# Reshaping a minibinder against an autophagy-related protein

The surface this binder covers on its target, an autophagy-related protein, runs from a helix bearing aromatic, aliphatic and basic side chains, across neighboring strands, to another helix near the N-terminus. The 69-residue minibinder spans it with two helices, a loop and a short third helix.

Target sequence: MTKSSFKQEHDFEKRRAEAARIREKYPDRIPVIVEKAERSDIPNIDKKKYLVPADLTVGQFVYVIRKRIKLSAEKAIFIFVDNVLPPTGAIMSTIYDENKDEDGFLYVTYSGENTFGCHELP

Starting binder: SLHLTPEEYKAVISALFAIGIFFEENVLPKLSKKDRKKLKKIIKRLDKILEALMREGGRYVPSEDEVDQ

Predicted structure:
Amino acid sequence: MTKSSFKQEHDFEKRRAEAARIREKYPDRIPVIVEKAERSDIPNIDKKKYLVPADLTVGQFVYVIRKRIKLSAEKAIFIFVDNVLPPTGAIMSTIYDENKDEDGFLYVTYSGENTFGCHELP
Amino acid sequence: SLHLTPEEYKAVISALFAIGIFFEENVLPKLSKKDRKKLKKIIKRLDKILEALMREGGRYVPSEDEVDQ
């Protein structure tokens, strides 16, 4: 797993408490951290923490994120969970249950490239 | 009835998402510069409608700053 600035800026106990508070207050939402892949030239997102409706699909979530960044309509965007591109039809709550971090957040990375394997250079 | 069931509401939202995604990924790249500008205006209107409907039905995706709005 590559570095997460959210994890570097906030200790584990604070992150865990925050995710727990979100889940308690908004039980139909999943707490998601959205960060740019380090090597991508795609625009930075202003806000990292999102409350995502549990029944949203991955494809719908990508569309929302696309509108949140200043990305030209002709530019591609991809999201990754644990360096894997999830199916666009998958439900976000399913992705969350299977991939949430120990702190209770789902970490999502976005990139202008459809392969996270740009780090294959050993 | 005149009101949408939760399933009907979700279907409408899903359809609007699908139209927006299709326009951006499959239609926009194939258009002339002039037609691309026209379609971008239509997509912008679609995005406004979609956001409004998502807010009404509790499906809006807020950042932490927007939770209490």

All structures and binding effects here are computed rather than measured, and may be mistaken. Each candidate is built on the template, the best design so far, and compared with it. Substitutions always refer to the binder.

## Phe17→Arg

Phe17→Arg makes predicted binding much weaker. In the first helix, Phe17 rests against the target's Gln60, Tyr63 and Val64, whereas the arginine variant cannot be placed reliably. A charge probably suits this largely nonpolar patch poorly.

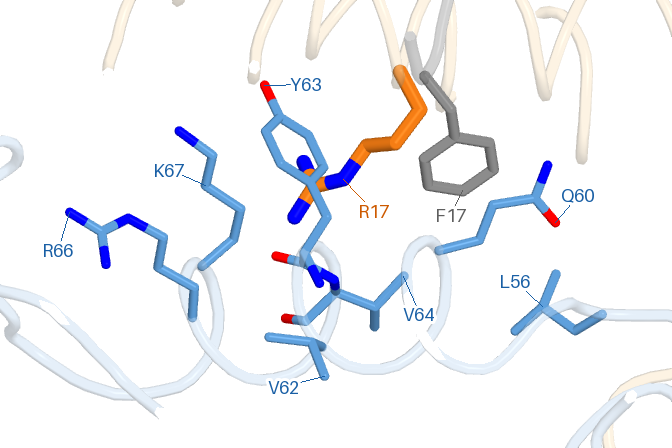
Phe17→Arg overlaid on the earlier pose, with the old side chain gray, the new one orange and target residues, including Gln60, Tyr63 and Val64, blue. Throughout, dashed lines are the polar contacts of just the one model drawn; the text follows the consensus of the predictions, so the two can differ.

## Met54→Leu

With Met54→Leu, computed binding is essentially unchanged, and the template stays. Neither side chain at this second-helix position keeps a consistent contact with the target.

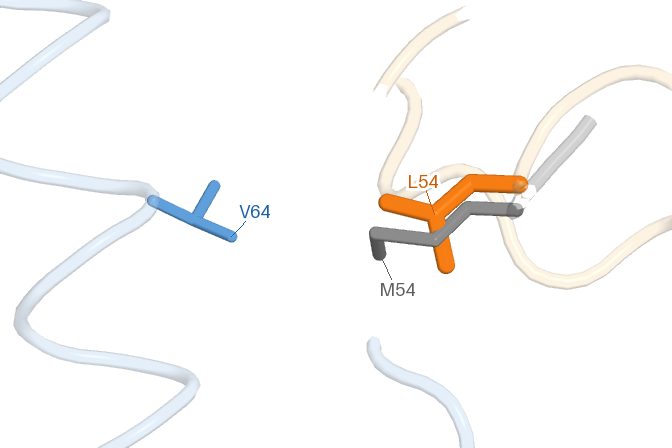
Met54→Leu with target Val64.

## Gly20→Glu

Gly20→Glu is expected to reduce affinity sharply. Gly20, in the first helix, only grazes target Tyr63, and glutamate leaves no dependable binding pose. There may be too little room for a long, charged side chain.

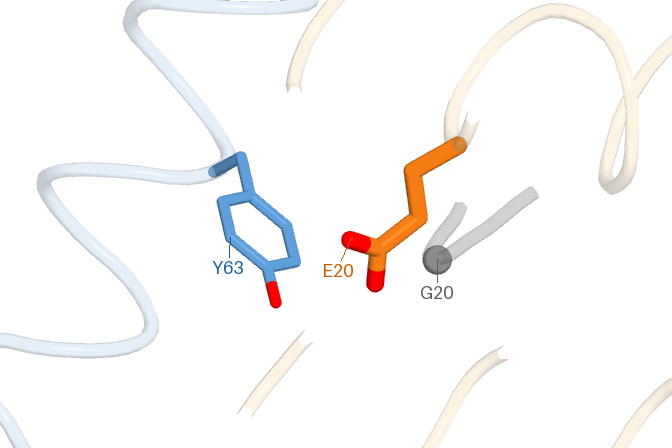
Gly20→Glu beside target Tyr63.

## Phe17→Tyr, Ser63→Ile and Glu64→Tyr

Computed binding drops steeply when Phe17→Tyr, Ser63→Ile and Glu64→Tyr are combined. Besides adding a hydroxyl to the packed ring at 17, they alter a loop residue lying against target Lys47 and Tyr50 and a third-helix residue whose backbone pairs with target Lys49. The resulting complex is uncertain, and no single substitution can be blamed.

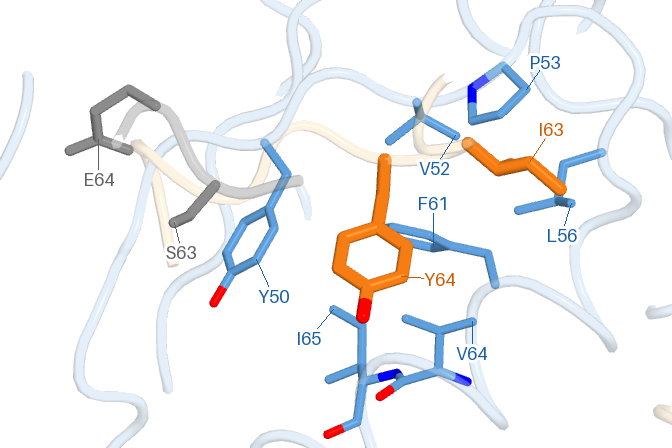
Ser63→Ile and Glu64→Tyr overlaid on the earlier pose, with target Tyr50, Val52 and Pro53.

## Phe17→Val

Predicted binding is weaker with Phe17→Val. Valine still meets target Gln60 and Tyr63 but misses Val64, and the binder sits differently. Being hydrophobic is apparently not enough without the ring's reach.

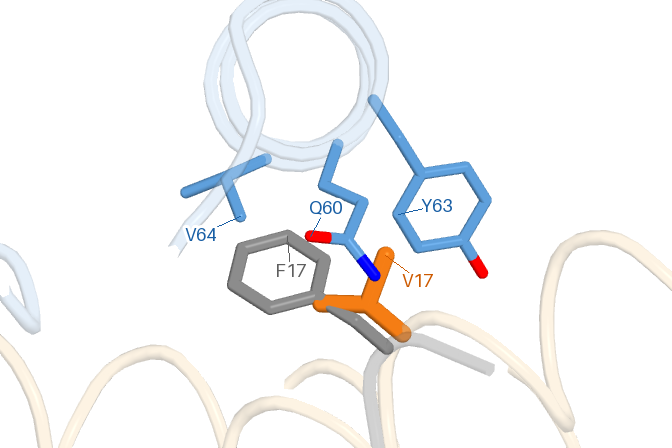
Phe17→Val with target Gln60, Tyr63 and Val64, the old binder overlaid on the new pose.

## Ser14→Glu, Ser63→Lys and Asp65→Leu

Together, Ser14→Glu, Ser63→Lys and Asp65→Leu are expected to reduce affinity. Position 14 still only brushes target Gln60, position 63 lets go of target Lys47 and Tyr50, and position 65 trades a salt bridge with Lys47 for contact with target Ile22. The binder's Tyr60 and Val61 also lose contacts, so a loosened loop may be responsible.

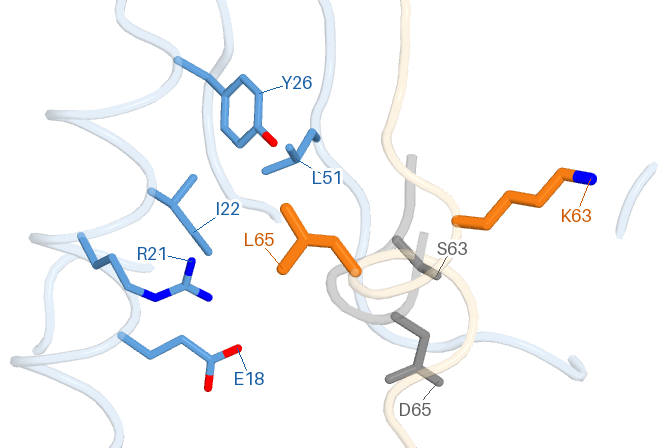
Ser63→Lys and Asp65→Leu with target Arg21, Ile22 and Tyr26, the old binder overlaid on the new pose.

## Ile21→Tyr

Ile21→Tyr sends computed binding far down. Isoleucine leans on target Tyr63 from the first helix, while tyrosine yields no trustworthy arrangement. A rigid, bulky ring may not fit here.

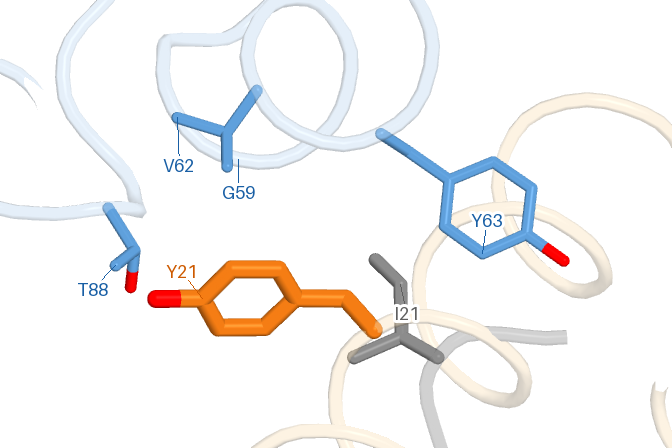
Ile21→Tyr among target Gly59, Val62 and Tyr63.

## Ile21→Met, Ile49→Phe and Glu66→Asp

The candidate carrying Ile21→Met, Ile49→Phe and Glu66→Asp has weaker predicted binding. Flexible methionine keeps target Tyr63 and adds Gly59, and position 49 stays off the interface. The shorter aspartate loses the salt bridge to target Arg68, a plausible cause that this combination cannot isolate.

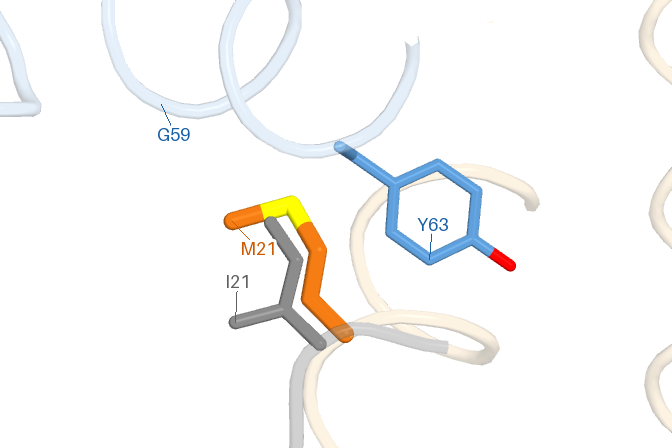
Ile21→Met with target Gly59 and Tyr63.

## Glu24→Ala

Computed binding goes down with Glu24→Ala. This first-helix glutamate forms salt bridges with target Arg66 and Lys67, and alanine holds on to nothing. Nearby packing also shifts, with binder Ile21 and Leu28 losing contacts while others gain some. The position seems to need a side chain long enough to reach the target.

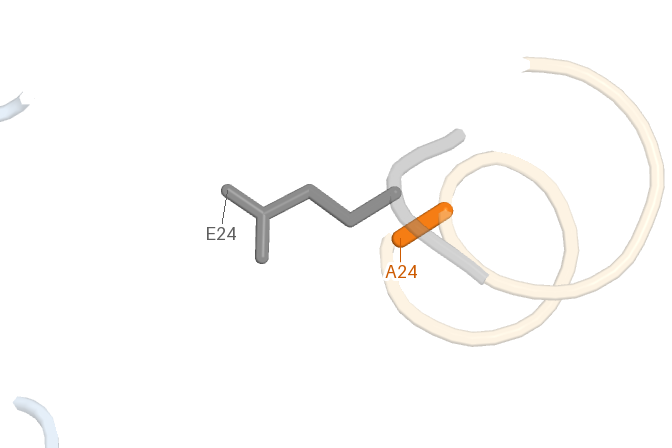
Glu24→Ala, the old binder overlaid on the new pose, with no target residue near enough to draw.

## Leu50→Phe

Predicted binding is far weaker after Leu50→Phe. Leucine meets target Tyr63 from the second helix, and with phenylalanine the binder finds no convincing placement. As at position 21, an aromatic ring may crowd that tyrosine.

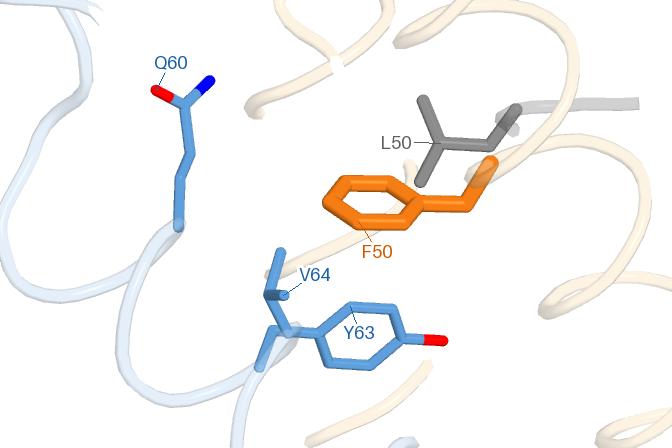
Leu50→Phe with target Gln60, Tyr63 and Val64.

## Tyr60→Phe

Tyr60→Phe is expected to reduce affinity. This loop tyrosine hydrogen-bonds to target Arg68 and, through a backbone contact, Arg29. Phenylalanine instead settles against target Pro53 and Val64, while binder Val61 loses some packing. The new contacts apparently do not repay the loss of the hydroxyl.

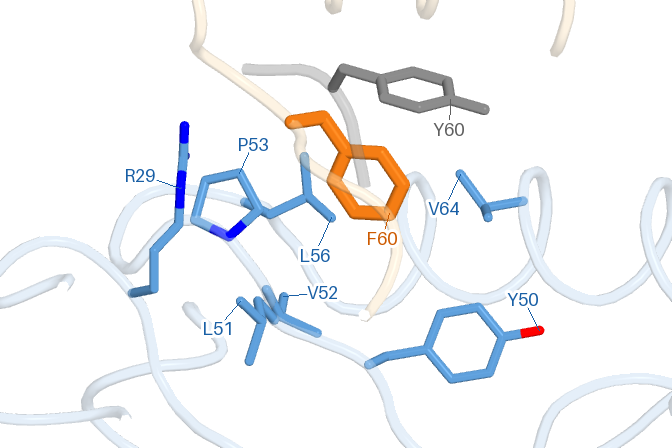
Tyr60→Phe with target Arg29, Pro53 and Val64.

## Glu51→Phe

Glu51→Phe is expected to enhance affinity, and this candidate becomes the template. Glutamate has no lasting contact from the second helix, whereas phenylalanine lies against target Val64 and Lys67. Covering the valine and the lysine's hydrocarbon stem probably outweighs a lost salt bridge between binder Lys10 and target Asp55.

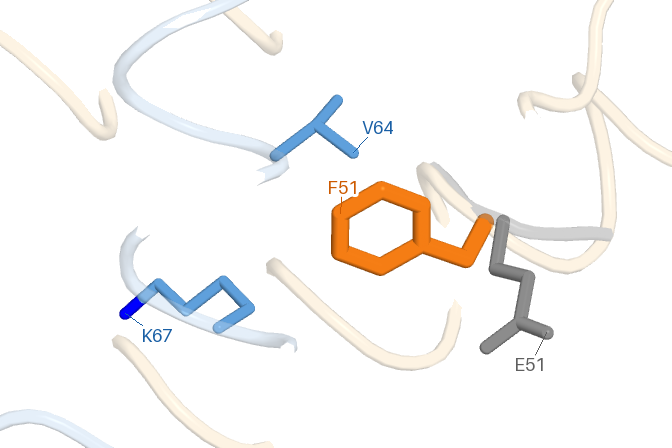
Glu51→Phe with target Val64 and Lys67.

## Glu24→Ala, Leu50→Ala and Glu64→Tyr

Combining Glu24→Ala, Leu50→Ala and Glu64→Tyr lowers computed binding greatly. In the template, Glu24 and Leu50 both touch target Tyr63, Glu24 pairs with target Arg66 and Lys67, and Glu64 with target Arg21 and Lys49. No reliable pose remains, perhaps because several supports go at once.

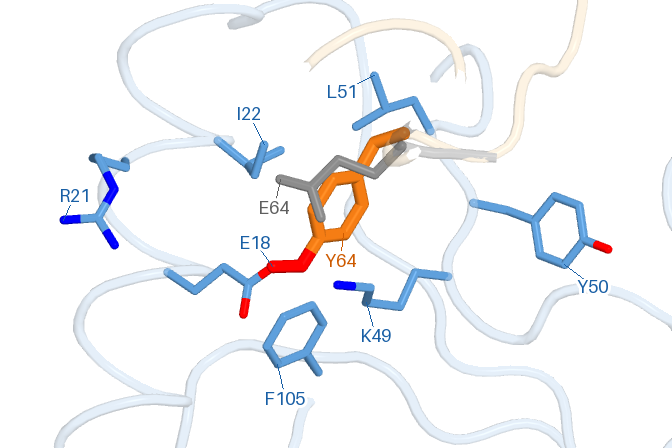
Glu64→Tyr with target Glu18, Arg21 and Lys49.

## Arg59→Tyr

Arg59→Tyr leaves predicted binding about level and is not kept. The loop gives up its salt bridge to target Asp55, but binder Lys10 regains one, which may compensate.

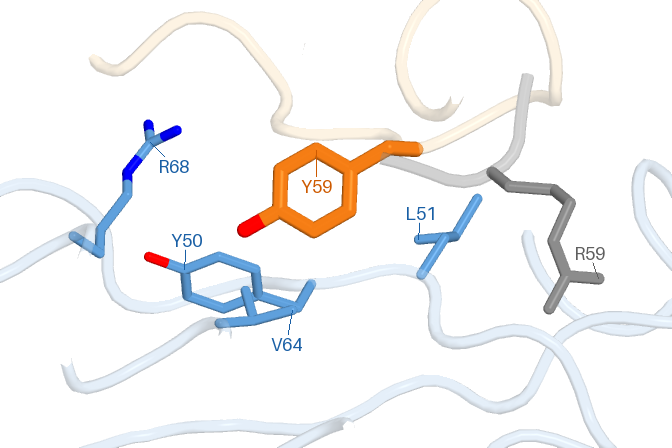
Arg59→Tyr with target Tyr50, Leu51, Val64 and Arg68, the old binder overlaid on the new pose.

## Asp47→Glu

With Asp47→Glu, predicted binding is much weaker. Both acids, in the second helix, hydrogen-bond to target Tyr63 and form a salt bridge with Lys67. Glutamate loses the packing against Tyr63, and binder Asp68 parts from target Lys25. These modest changes do not fully explain so large an effect.

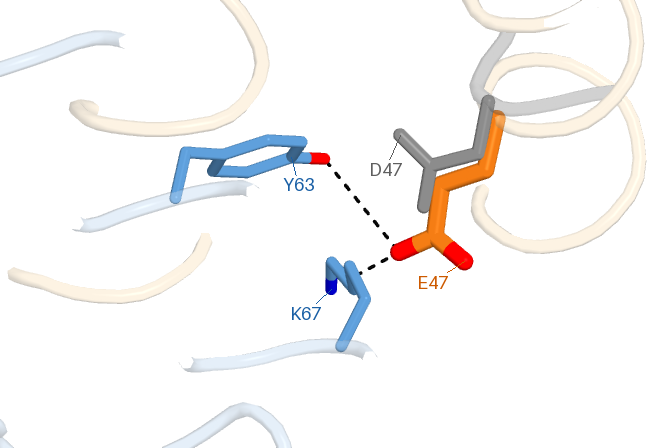
Asp47→Glu with target Tyr63 and Lys67.

## Pro62→Gly

Computed binding goes up greatly with Pro62→Gly, which joins Phe51 in the template. Glycine gives up proline's packing against target Leu51 but keeps the backbone hydrogen bond to it. Binder Glu64 exchanges its backbone bond to target Lys49 for a salt bridge with Lys25 and a hydrogen bond to Tyr26, and packing shifts along the loop. Added flexibility may let this segment settle more favorably.

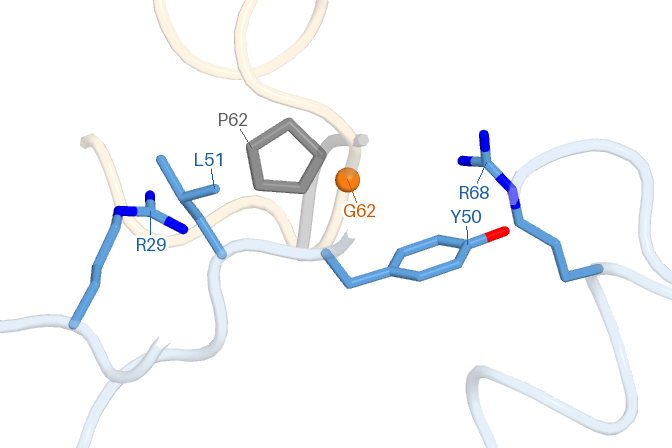
Pro62→Gly with target Arg29, Tyr50, Leu51 and Arg68.

## Arg59→Phe

Arg59→Phe makes little difference to computed binding, so arginine stays. Phenylalanine loses the salt bridge to target Asp55 and only skims Arg29 and Pro53, while binder Val61 gains contact with target Phe61. Again, this salt bridge looks dispensable.

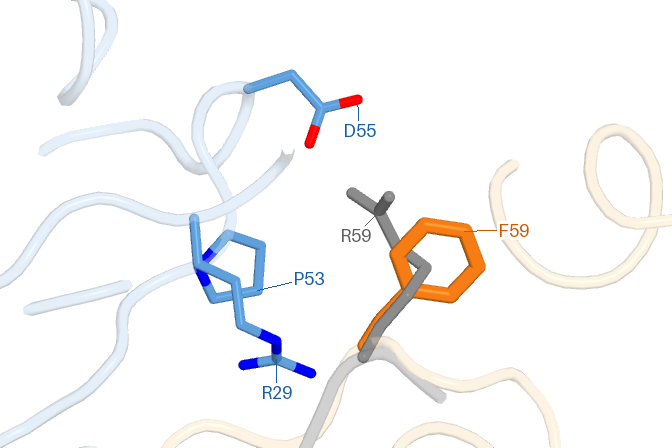
Arg59→Phe with target Arg29, Pro53 and Asp55.

## His3→Asn, Ser14→Asp and Glu24→Leu

Predicted binding is stronger with His3→Asn, Ser14→Asp and Glu24→Leu, and all three enter the template. Position 3 stays off the interface, while Asp14 turns a glancing contact with target Gln60 into a hydrogen bond. Leu24 replaces salt bridges with packing against target Tyr63 and Arg66, and still touches Ala73. Set beside the alanine result, this suggests that reach matters more than charge at 24, though the credit cannot be divided.

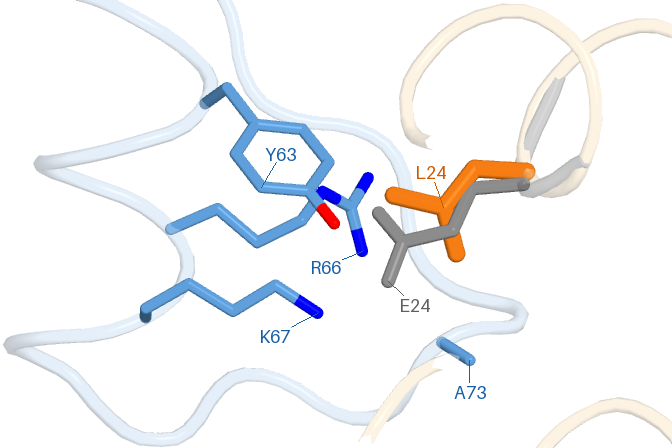
Glu24→Leu with target Tyr63, Arg66, Lys67 and Ala73.

## What this target wants from a binder

The best design carries His3→Asn, Ser14→Asp, Glu24→Leu, Glu51→Phe and Pro62→Gly, and its predicted binding is far stronger than the starting binder's.

Final binder: SLNLTPEEYKAVIDALFAIGIFFLENVLPKLSKKDRKKLKKIIKRLDKILFALMREGGRYVGSEDEVDQ

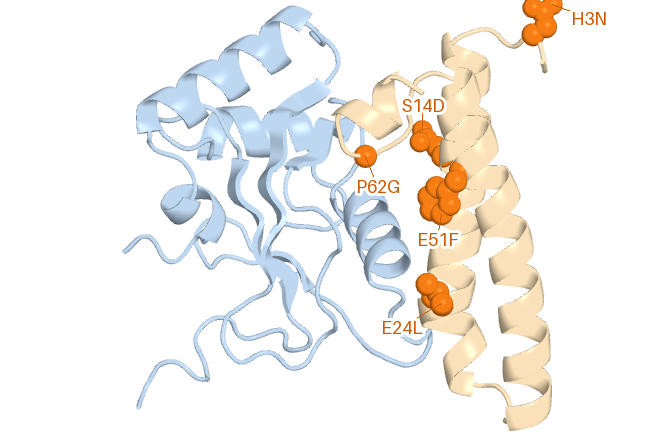
The final complex, with the target pale blue, the binder pale orange and side chains that differ from the start as orange spheres.

The predictions favor a close-fitting collar around target Tyr63, formed by binder Phe17, Ile21, Leu24 and Leu50, with the short acid Asp47 bonding to both that tyrosine and target Lys67. Binder Phe51 extends the nonpolar contact, and Asp14 may help through target Gln60. Beyond the first two helices, they favor tyrosine at binder position 60, glycine at 62 and, less certainly, glutamates at 64 and 66 facing the target's basic residues.

Binder positions 54 and 59 tolerate the substitutions tried. The predictions argue against arginine or a small side chain at 17, glutamate at 20 or 47, aromatic rings at 21 or 50, and trimming position 24 to alanine.